Antibody Fv substitutions at the interface with a NIPSNAP domain-containing protein

An arginine on a helix of the target, a NIPSNAP domain-containing protein, was the most distinctive residue of the site: in the starting model, aromatic and acidic side chains of the antibody Fv gathered around it.

Target sequence: MIHQLRIYEIFEHNKSAFHARFRDHAQRIMRKYGFEIVSMWEANSSQRTEFVYLLTWPDEVTKNAAWAKFMADEEWKEIKRVTSAEHGDLVGSIEDRVLVPTDYSPAFPGSS

Starting Fv: VH: EVTLKESGPALVKPTQTLTLTCTFSGFSLSTSNMGFGWIRQPPGKALEWLANIYYDDEKVYNPSLKNRLTISKDTSKNQVVLTMTNMDPVDTATYYCARVLNASFPVWGQGTMVTVSS VL: DIQMTQSPSSLSASVGDRVTITCLASEDISALLAWYQQKPGKAPKLLIYAASNLQSGVPSRFSGSGSGTDYTLTISSLQPEDFATYYCQQSEDDIFTFGGGTKVEIK

The predicted pose of the binder on its target:
Amino acid sequence: MIHQLRIYEIFEHNKSAFHARFRDHAQRIMRKYGFEIVSMWEANSSQRTEFVYLLTWPDEVTKNAAWAKFMADEEWKEIKRVTSAEHGDLVGSIEDRVLVPTDYSPAFPGSS
Amino acid sequence: EVTLKESGPALVKPTQTLTLTCTFSGFSLSTSNMGFGWIRQPPGKALEWLANIYYDDEKVYNPSLKNRLTISKDTSKNQVVLTMTNMDPVDTATYYCARVLNASFPVWGQGTMVTVSS
Amino acid sequence: DIQMTQSPSSLSASVGDRVTITCLASEDISALLAWYQQKPGKAPKLLIYAASNLQSGVPSRFSGSGSGTDYTLTISSLQPEDFATYYCQQSEDDIFTFGGGTKVEIK
């Protein structure tokens, strides 16, 4: 089991459109390909607003295959095109980290 | 540990609507990314998936039964509810609720037998 | 709709035998496949998820393999408690389909 931490730069002027897209479309389409979201957060600093989410995967092969299918999904590509045309870019930079649990880490609630 | 228990009528007449409730314990719907599903098994036959509901209220139904099924949740009661309309004797089965995780069902209720007959 | 063909429908084997059960999907399911054990009068028990990942608490004699359309459950050394019916389940596109089941009987 591994985790994947995703940190998106998002923008105050259009973050409501970002959240609508993620809430109403991205989660659903990700689920088609076996994505499992542990939790999602918004974070702010003096320099930028961020959307942060944590995924869990059985292994990295499963993760890579699922991401390839999600990014190739025709509904998802069309949603990104339409929302970008209407609102401008919703996501700036992206940080991505694969995390391996330590043996002393407590389990997440409901991970059984 | 998460546990699940099905409740509902043991006997339903043809054409009636079945309502099944899954009550879970060991954790709250409001504090997790949990999904739940319903699966049935006619006596001596294979398992058949019915529907799932997820923490974000997304619902997915077996396409062959979609017009007869409604799934919902009540997070304040830790309950998931399945409604199935126009019951027929072929719908006689044991009905299970289950936790969905990693595109699979790691935790199941004990099941409840529903008989459809006049 | 993705069809799952599970074979054999039944088999008989002796304690200590290596047992293999197969599932064929009508199209590529991207290793989104699980295996379950069910004993009479009981709910199914998850054995394997994502084709090859052993569920916590499941004995290591159970293993899963496969990719694309072809998947296999292996029991390396059959034990008396493994007498049960086994099901595969696919979940591509968040639509769940079970195989027809394989009844394992001990000679």

Residues are numbered sequentially along each chain, not by an antibody convention. Each candidate was made from the working design, the best variant up to that point, and compared with it. All structures and outcomes were predicted by computation, and none was measured in the laboratory.

1. Heavy-chain N33H left the modelled interaction about as strong as before and was not kept. In CDR-H1, the asparagine had hydrogen-bonded to the backbone of target I37, whereas histidine only grazed target V38 and S39. That hydrogen bond apparently contributed little on balance.

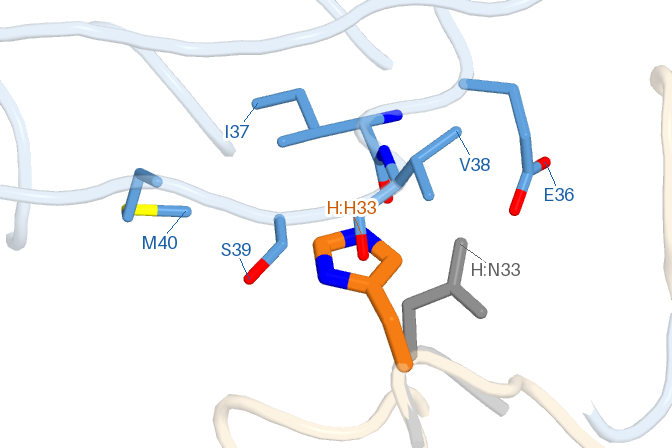
Heavy-chain N33H beside target E36 to M40, with the old side chain in gray, the new one in orange and target residues in blue. In every panel, a dashed line is a polar contact in that particular model; the text follows the consensus of the predictions, so the two can differ.

2. Light-chain D94N was favored by the calculation and entered the working design. Both side chains at this CDR-L3 position rested against target R31, but after the substitution heavy-chain E58 also formed a salt bridge with that arginine. Removing a negative charge may have eased repulsion among the acidic groups surrounding it.

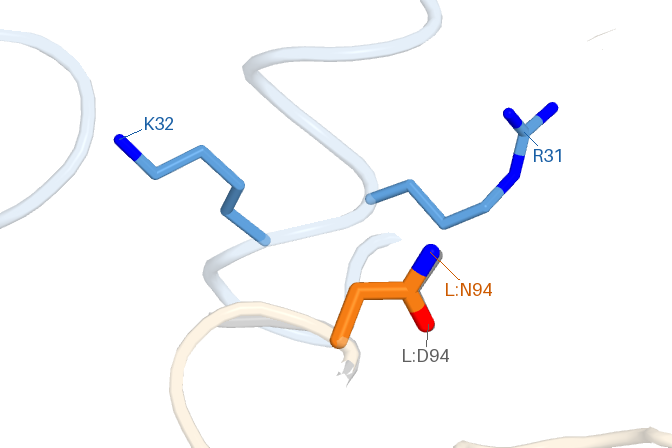
Light-chain D94N with target R31 and K32.

3. Heavy-chain Y54W was predicted to destabilize the complex, so tyrosine stayed. Either ring lay against target R31 from this CDR-H2 position, and the contacts did not explain the difference. The larger indole may have fitted the arginine less well.

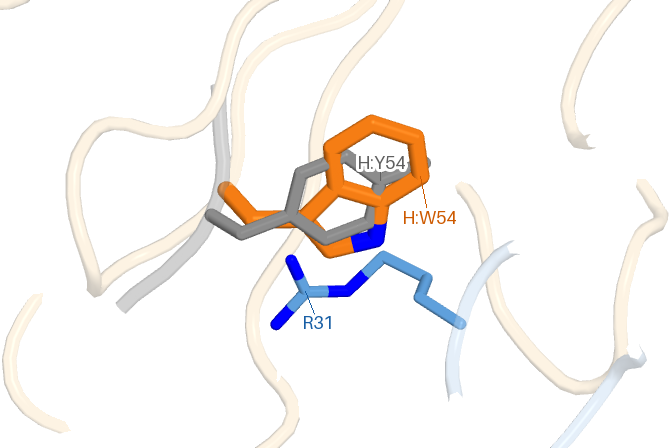
Heavy-chain Y54W next to target R31.

4. Heavy-chain N102R made no appreciable difference to the prediction and was set aside. This CDR-H3 residue kept the hydrogen bond from its backbone to target E36, and arginine added one to the backbone of target S111. However, light-chain Y49 and N53 lost contact with target P58, and N53 lost its hydrogen bond to target D59. The gain and losses may have cancelled.

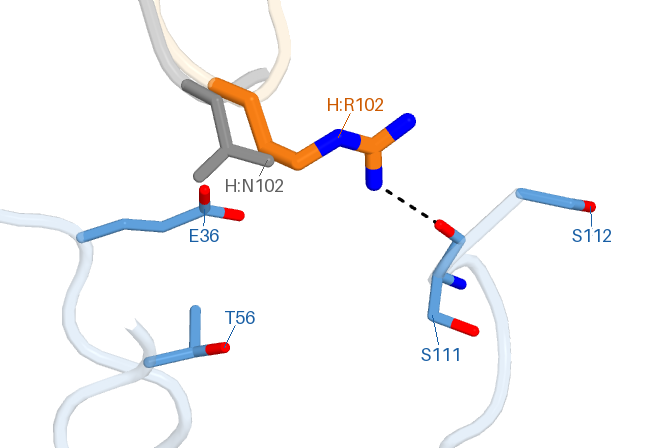
Heavy-chain N102R among target E36, T56, S111 and S112.

5. With heavy-chain Y55W, the modelled interaction got weaker, and the candidate was dropped. The CDR-H2 tyrosine had touched target Q27 and M40 and hydrogen-bonded to Q27. Tryptophan retained only the M40 contact, suggesting that the site rewarded a hydroxyl for the glutamine as well as a ring for the methionine.

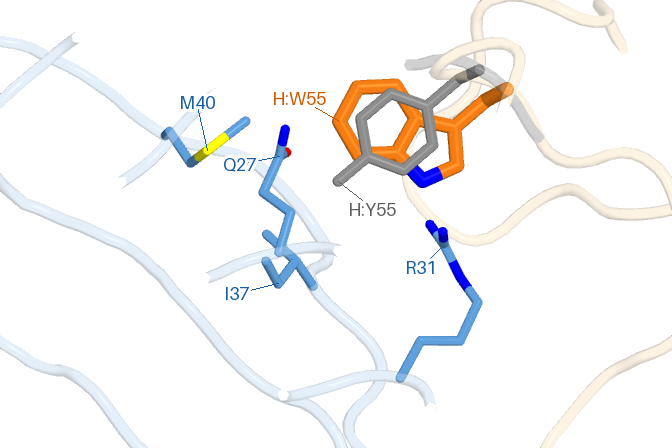
Heavy-chain Y55W with target Q27, R31, I37 and M40.

6. Heavy-chain Y54Q was strongly disfavored by the calculation and was discarded. Glutamine still reached target R31, so contact alone did not account for the result. A flexible amide probably could not replace the broad aromatic face of tyrosine, which can attract a guanidinium group through a cation–π interaction.

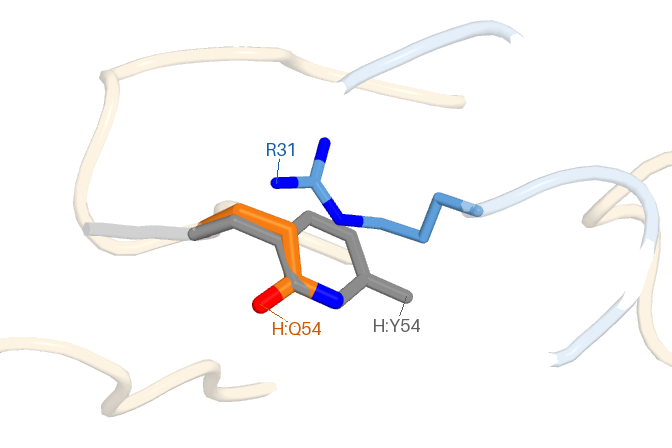
Heavy-chain Y54Q and target R31.

7. Predicted stability was essentially unchanged by light-chain N94A, and asparagine was retained. Asparagine had lain against target R31, while alanine made only glancing contact with target R31 and K32. This tolerance suggested that the earlier gain at this position came from removing aspartate more than from any property of the amide.

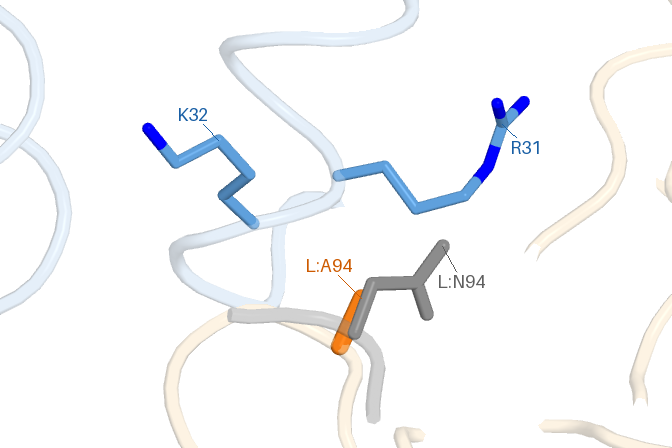
Light-chain N94A near target R31 and K32.

8. Heavy-chain Y54L made the modelled interaction much weaker and was not kept. Tyrosine had rested on target R31, but the leucine candidate could not be placed reliably, leaving its contacts unknown. Across the substitutions at this position, losing aromatic character appeared to cost far more than enlarging the ring.

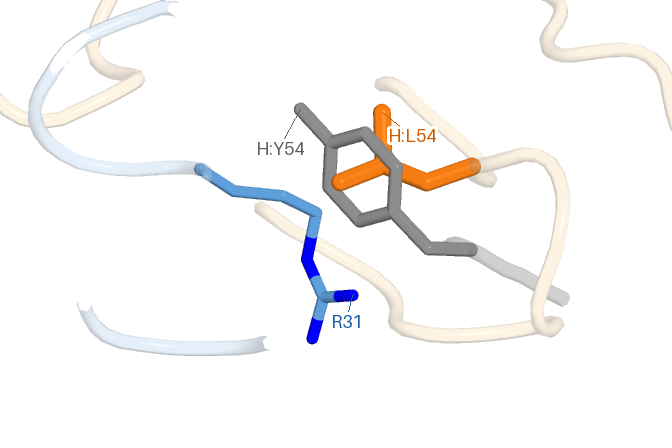
Heavy-chain Y54L shown with target R31.

9. The calculation disfavored heavy-chain R99Y, and arginine remained in CDR-H3. It had contacted target G110 and hydrogen-bonded to its backbone. Tyrosine merely brushed target G110 and S112, and a new contact between heavy-chain M34 and target G110 did not compensate. The long, flexible hydrogen-bond donor seemed better suited to this loop, where glycine offers only backbone.

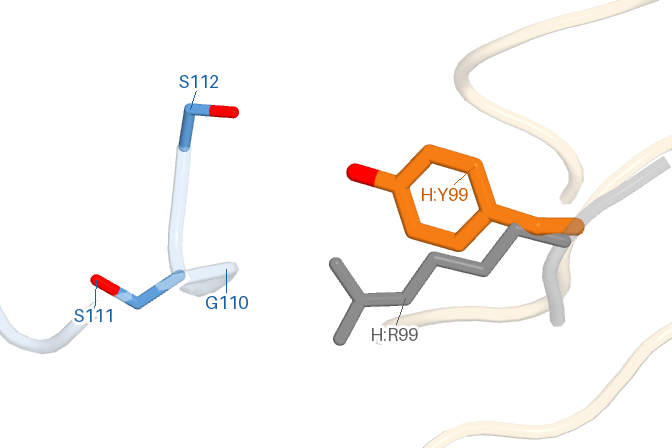
Heavy-chain R99Y alongside target G110, S111 and S112.

10. Heavy-chain F27Y was neither favored nor disfavored by the calculation and was not adopted. In the working design, this CDR-H1 phenylalanine had no persistent contact with the target. Tyrosine lay against target P109 and G110 and hydrogen-bonded to the G110 backbone. These additions brought no evident benefit, perhaps because the hydroxyl simply exchanged water for another partner.

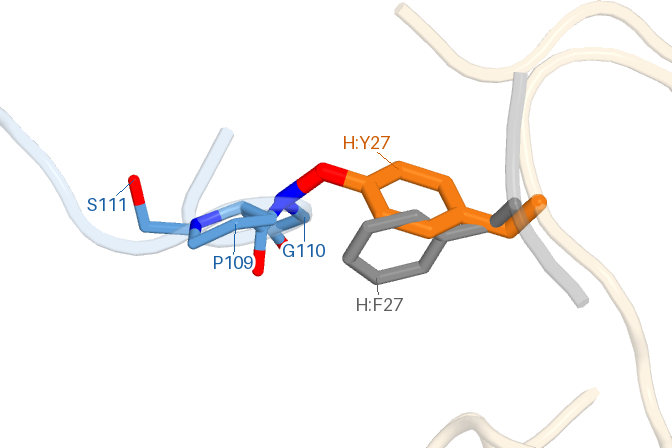
Heavy-chain F27Y with target P109, G110 and S111.

11. Heavy-chain D56Y was predicted to destabilize the complex severely and was rejected. The CDR-H2 aspartate had touched target Q27 and formed a salt bridge with target R31. No dependable arrangement emerged for the tyrosine candidate. Loss of the charge pair, the bulk of the ring, or both could have been responsible.

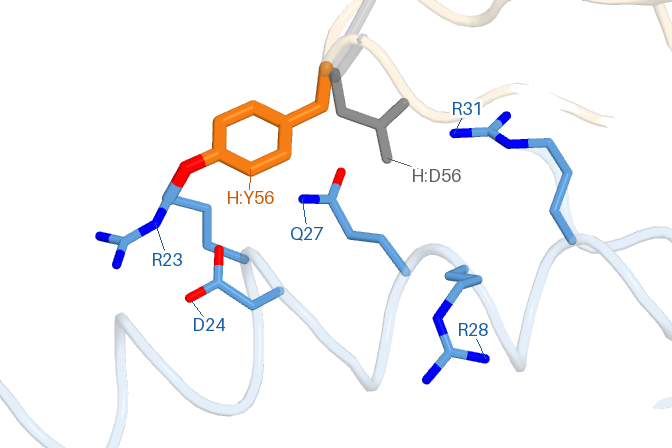
Heavy-chain D56Y with target R23, D24, Q27, R28 and R31.

12. The modelled interaction got stronger with light-chain D93L, which was carried forward. In the working design, this CDR-L3 aspartate had only skimmed target K32. Leucine made a backbone-to-backbone hydrogen bond with K32, as aspartate had in the starting model, and also settled against target Y33. A nonpolar side chain probably suited the aromatic ring better and may have steadied the loop.

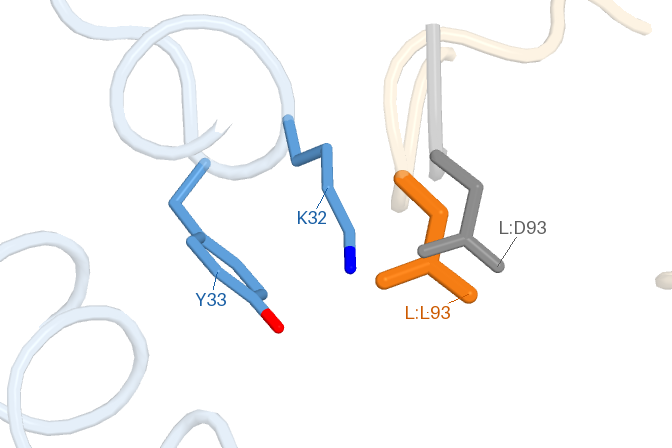
Light-chain D93L beside target K32 and Y33.

13. Light-chain E92F was predicted to stabilize the complex and joined the working design. This CDR-L3 position exchanged a salt bridge with target K69 for contact with target Y33. Light-chain S30 lost its hydrogen bond to the same lysine, but light-chain D28 took up a salt bridge with it. Light-chain L32 also gained contact with target Y33, and light-chain L93 with target K32. The benefit plausibly came from a fuller hydrophobic cluster around the tyrosine, formed while the lysine still had an acidic partner.

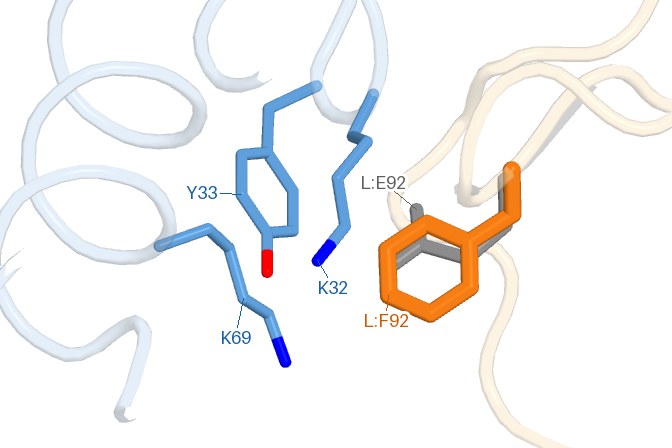
Light-chain E92F among target K32, Y33 and K69.

14. The calculation favored light-chain A31L, and the substitution was kept. Alanine at this CDR-L1 position had made no consistent contact, whereas leucine reached V61 on a target helix. The longer side chain presumably buried nonpolar surface that a methyl group could not cover.

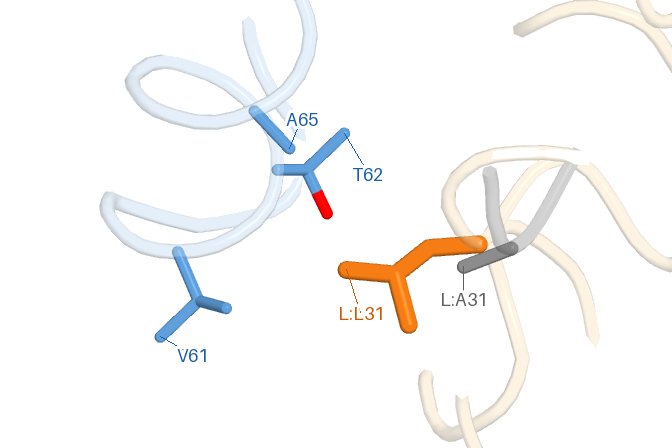
Light-chain A31L near target V61, T62 and A65.

15. Heavy-chain F27Y, now combined with the revised light chain, again had little predicted effect and was left out. Phenylalanine still lacked a lasting contact, and tyrosine touched target P109 without the hydrogen bond seen earlier. The added hydroxyl thus appeared dispensable in both backgrounds.

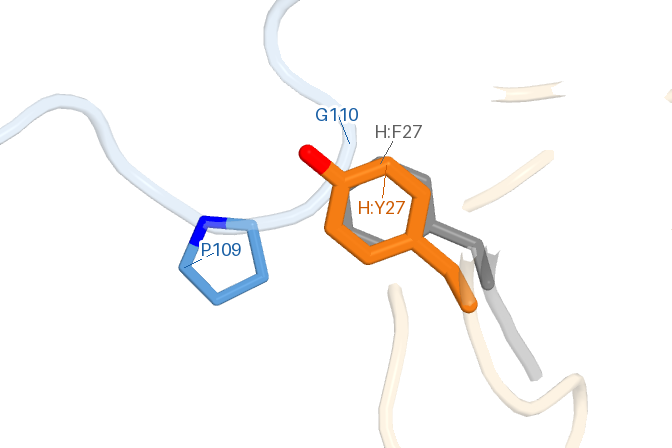
Heavy-chain F27Y beside target P109 and G110.

16. With light-chain A50M, the modelled interaction held level, and alanine stayed in CDR-L2. Methionine kept the contact with target P58 and extended to target G34 and T62. Meanwhile, light-chain L31 lost contact with target V61, and light-chain N53 lost its hydrogen bond to target D59. The larger residue seemed to gain its contacts at the expense of its neighbors.

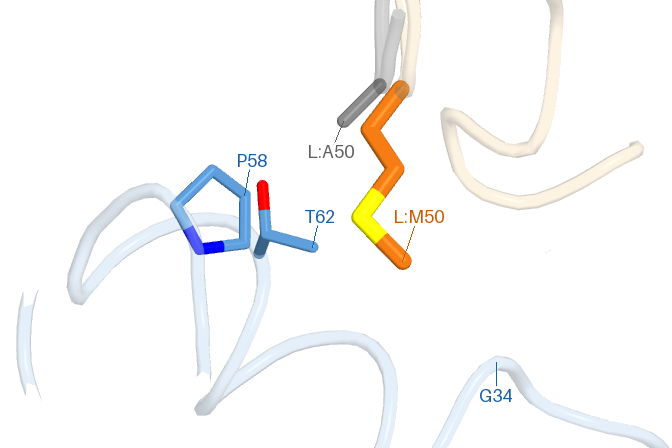
Light-chain A50M with target G34, P58 and T62.

17. Heavy-chain E58Q was roughly neutral in the calculation and was not carried forward. Both CDR-H2 side chains lay against target R28, and the salt bridge to target R31 became a hydrogen bond. An uncharged polar partner appeared sufficient here, which cast doubt on this salt bridge as the source of the gain from light-chain D94N.

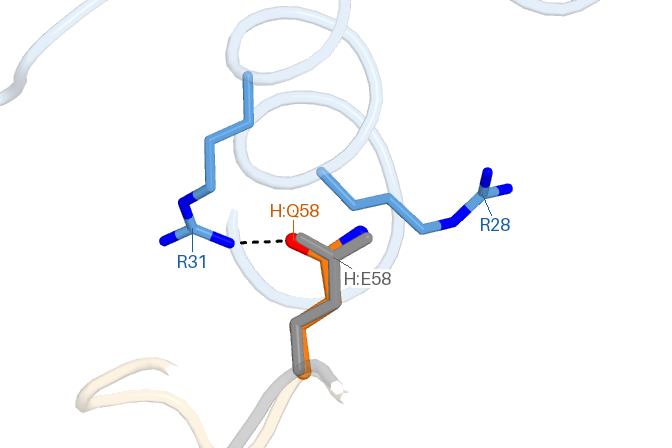
Heavy-chain E58Q next to target R28 and R31.

The best design overall was candidate 14, which combined light-chain A31L/E92F/D93L/D94N with the original heavy chain. The calculation favored it strongly over the starting Fv, and its interface was modelled with confidence.

Final Fv: VH: EVTLKESGPALVKPTQTLTLTCTFSGFSLSTSNMGFGWIRQPPGKALEWLANIYYDDEKVYNPSLKNRLTISKDTSKNQVVLTMTNMDPVDTATYYCARVLNASFPVWGQGTMVTVSS VL: DIQMTQSPSSLSASVGDRVTITCLASEDISLLLAWYQQKPGKAPKLLIYAASNLQSGVPSRFSGSGSGTDYTLTISSLQPEDFATYYCQQSFLNIFTFGGGTKVEIK

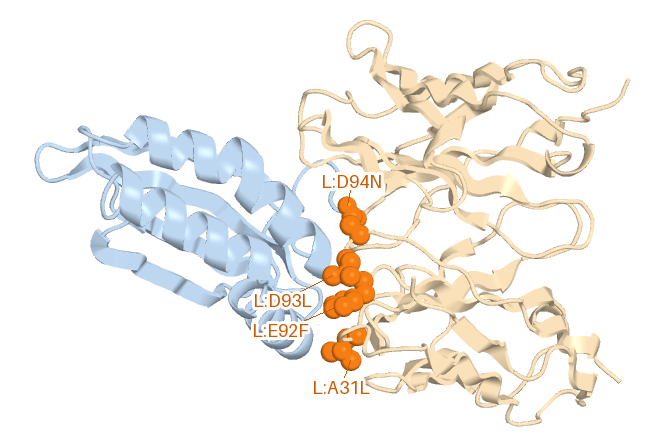
The whole final complex, with the target in pale blue, the Fv in pale orange and the side chains that differ from the start as orange spheres.

Taken together, the predictions favored a binder that met target R31 with a tyrosine at heavy-chain position 54 and an aspartate at 56, the positions where replacements were most costly. They also favored heavy-chain Y55 spanning target Q27 and M40, and heavy-chain R99 donating a hydrogen bond to the backbone of target G110. Heavy-chain position 58 accepted either an acid or its amide.

On the light chain, the predictions favored hydrophobic side chains: F92 and L93 against target Y33, and L31 against target V61. Light-chain position 94 did better with an uncharged residue, either asparagine or alanine. The features to avoid were acidic residues at light-chain positions 92 to 94, despite the basic target residues nearby, tryptophan at heavy-chain 54 or 55, tyrosine at heavy-chain 56 or 99, and a nonaromatic residue at heavy-chain 54. Larger side chains at heavy-chain 102 and light-chain 50 added contacts while others were lost, and offered no predicted advantage.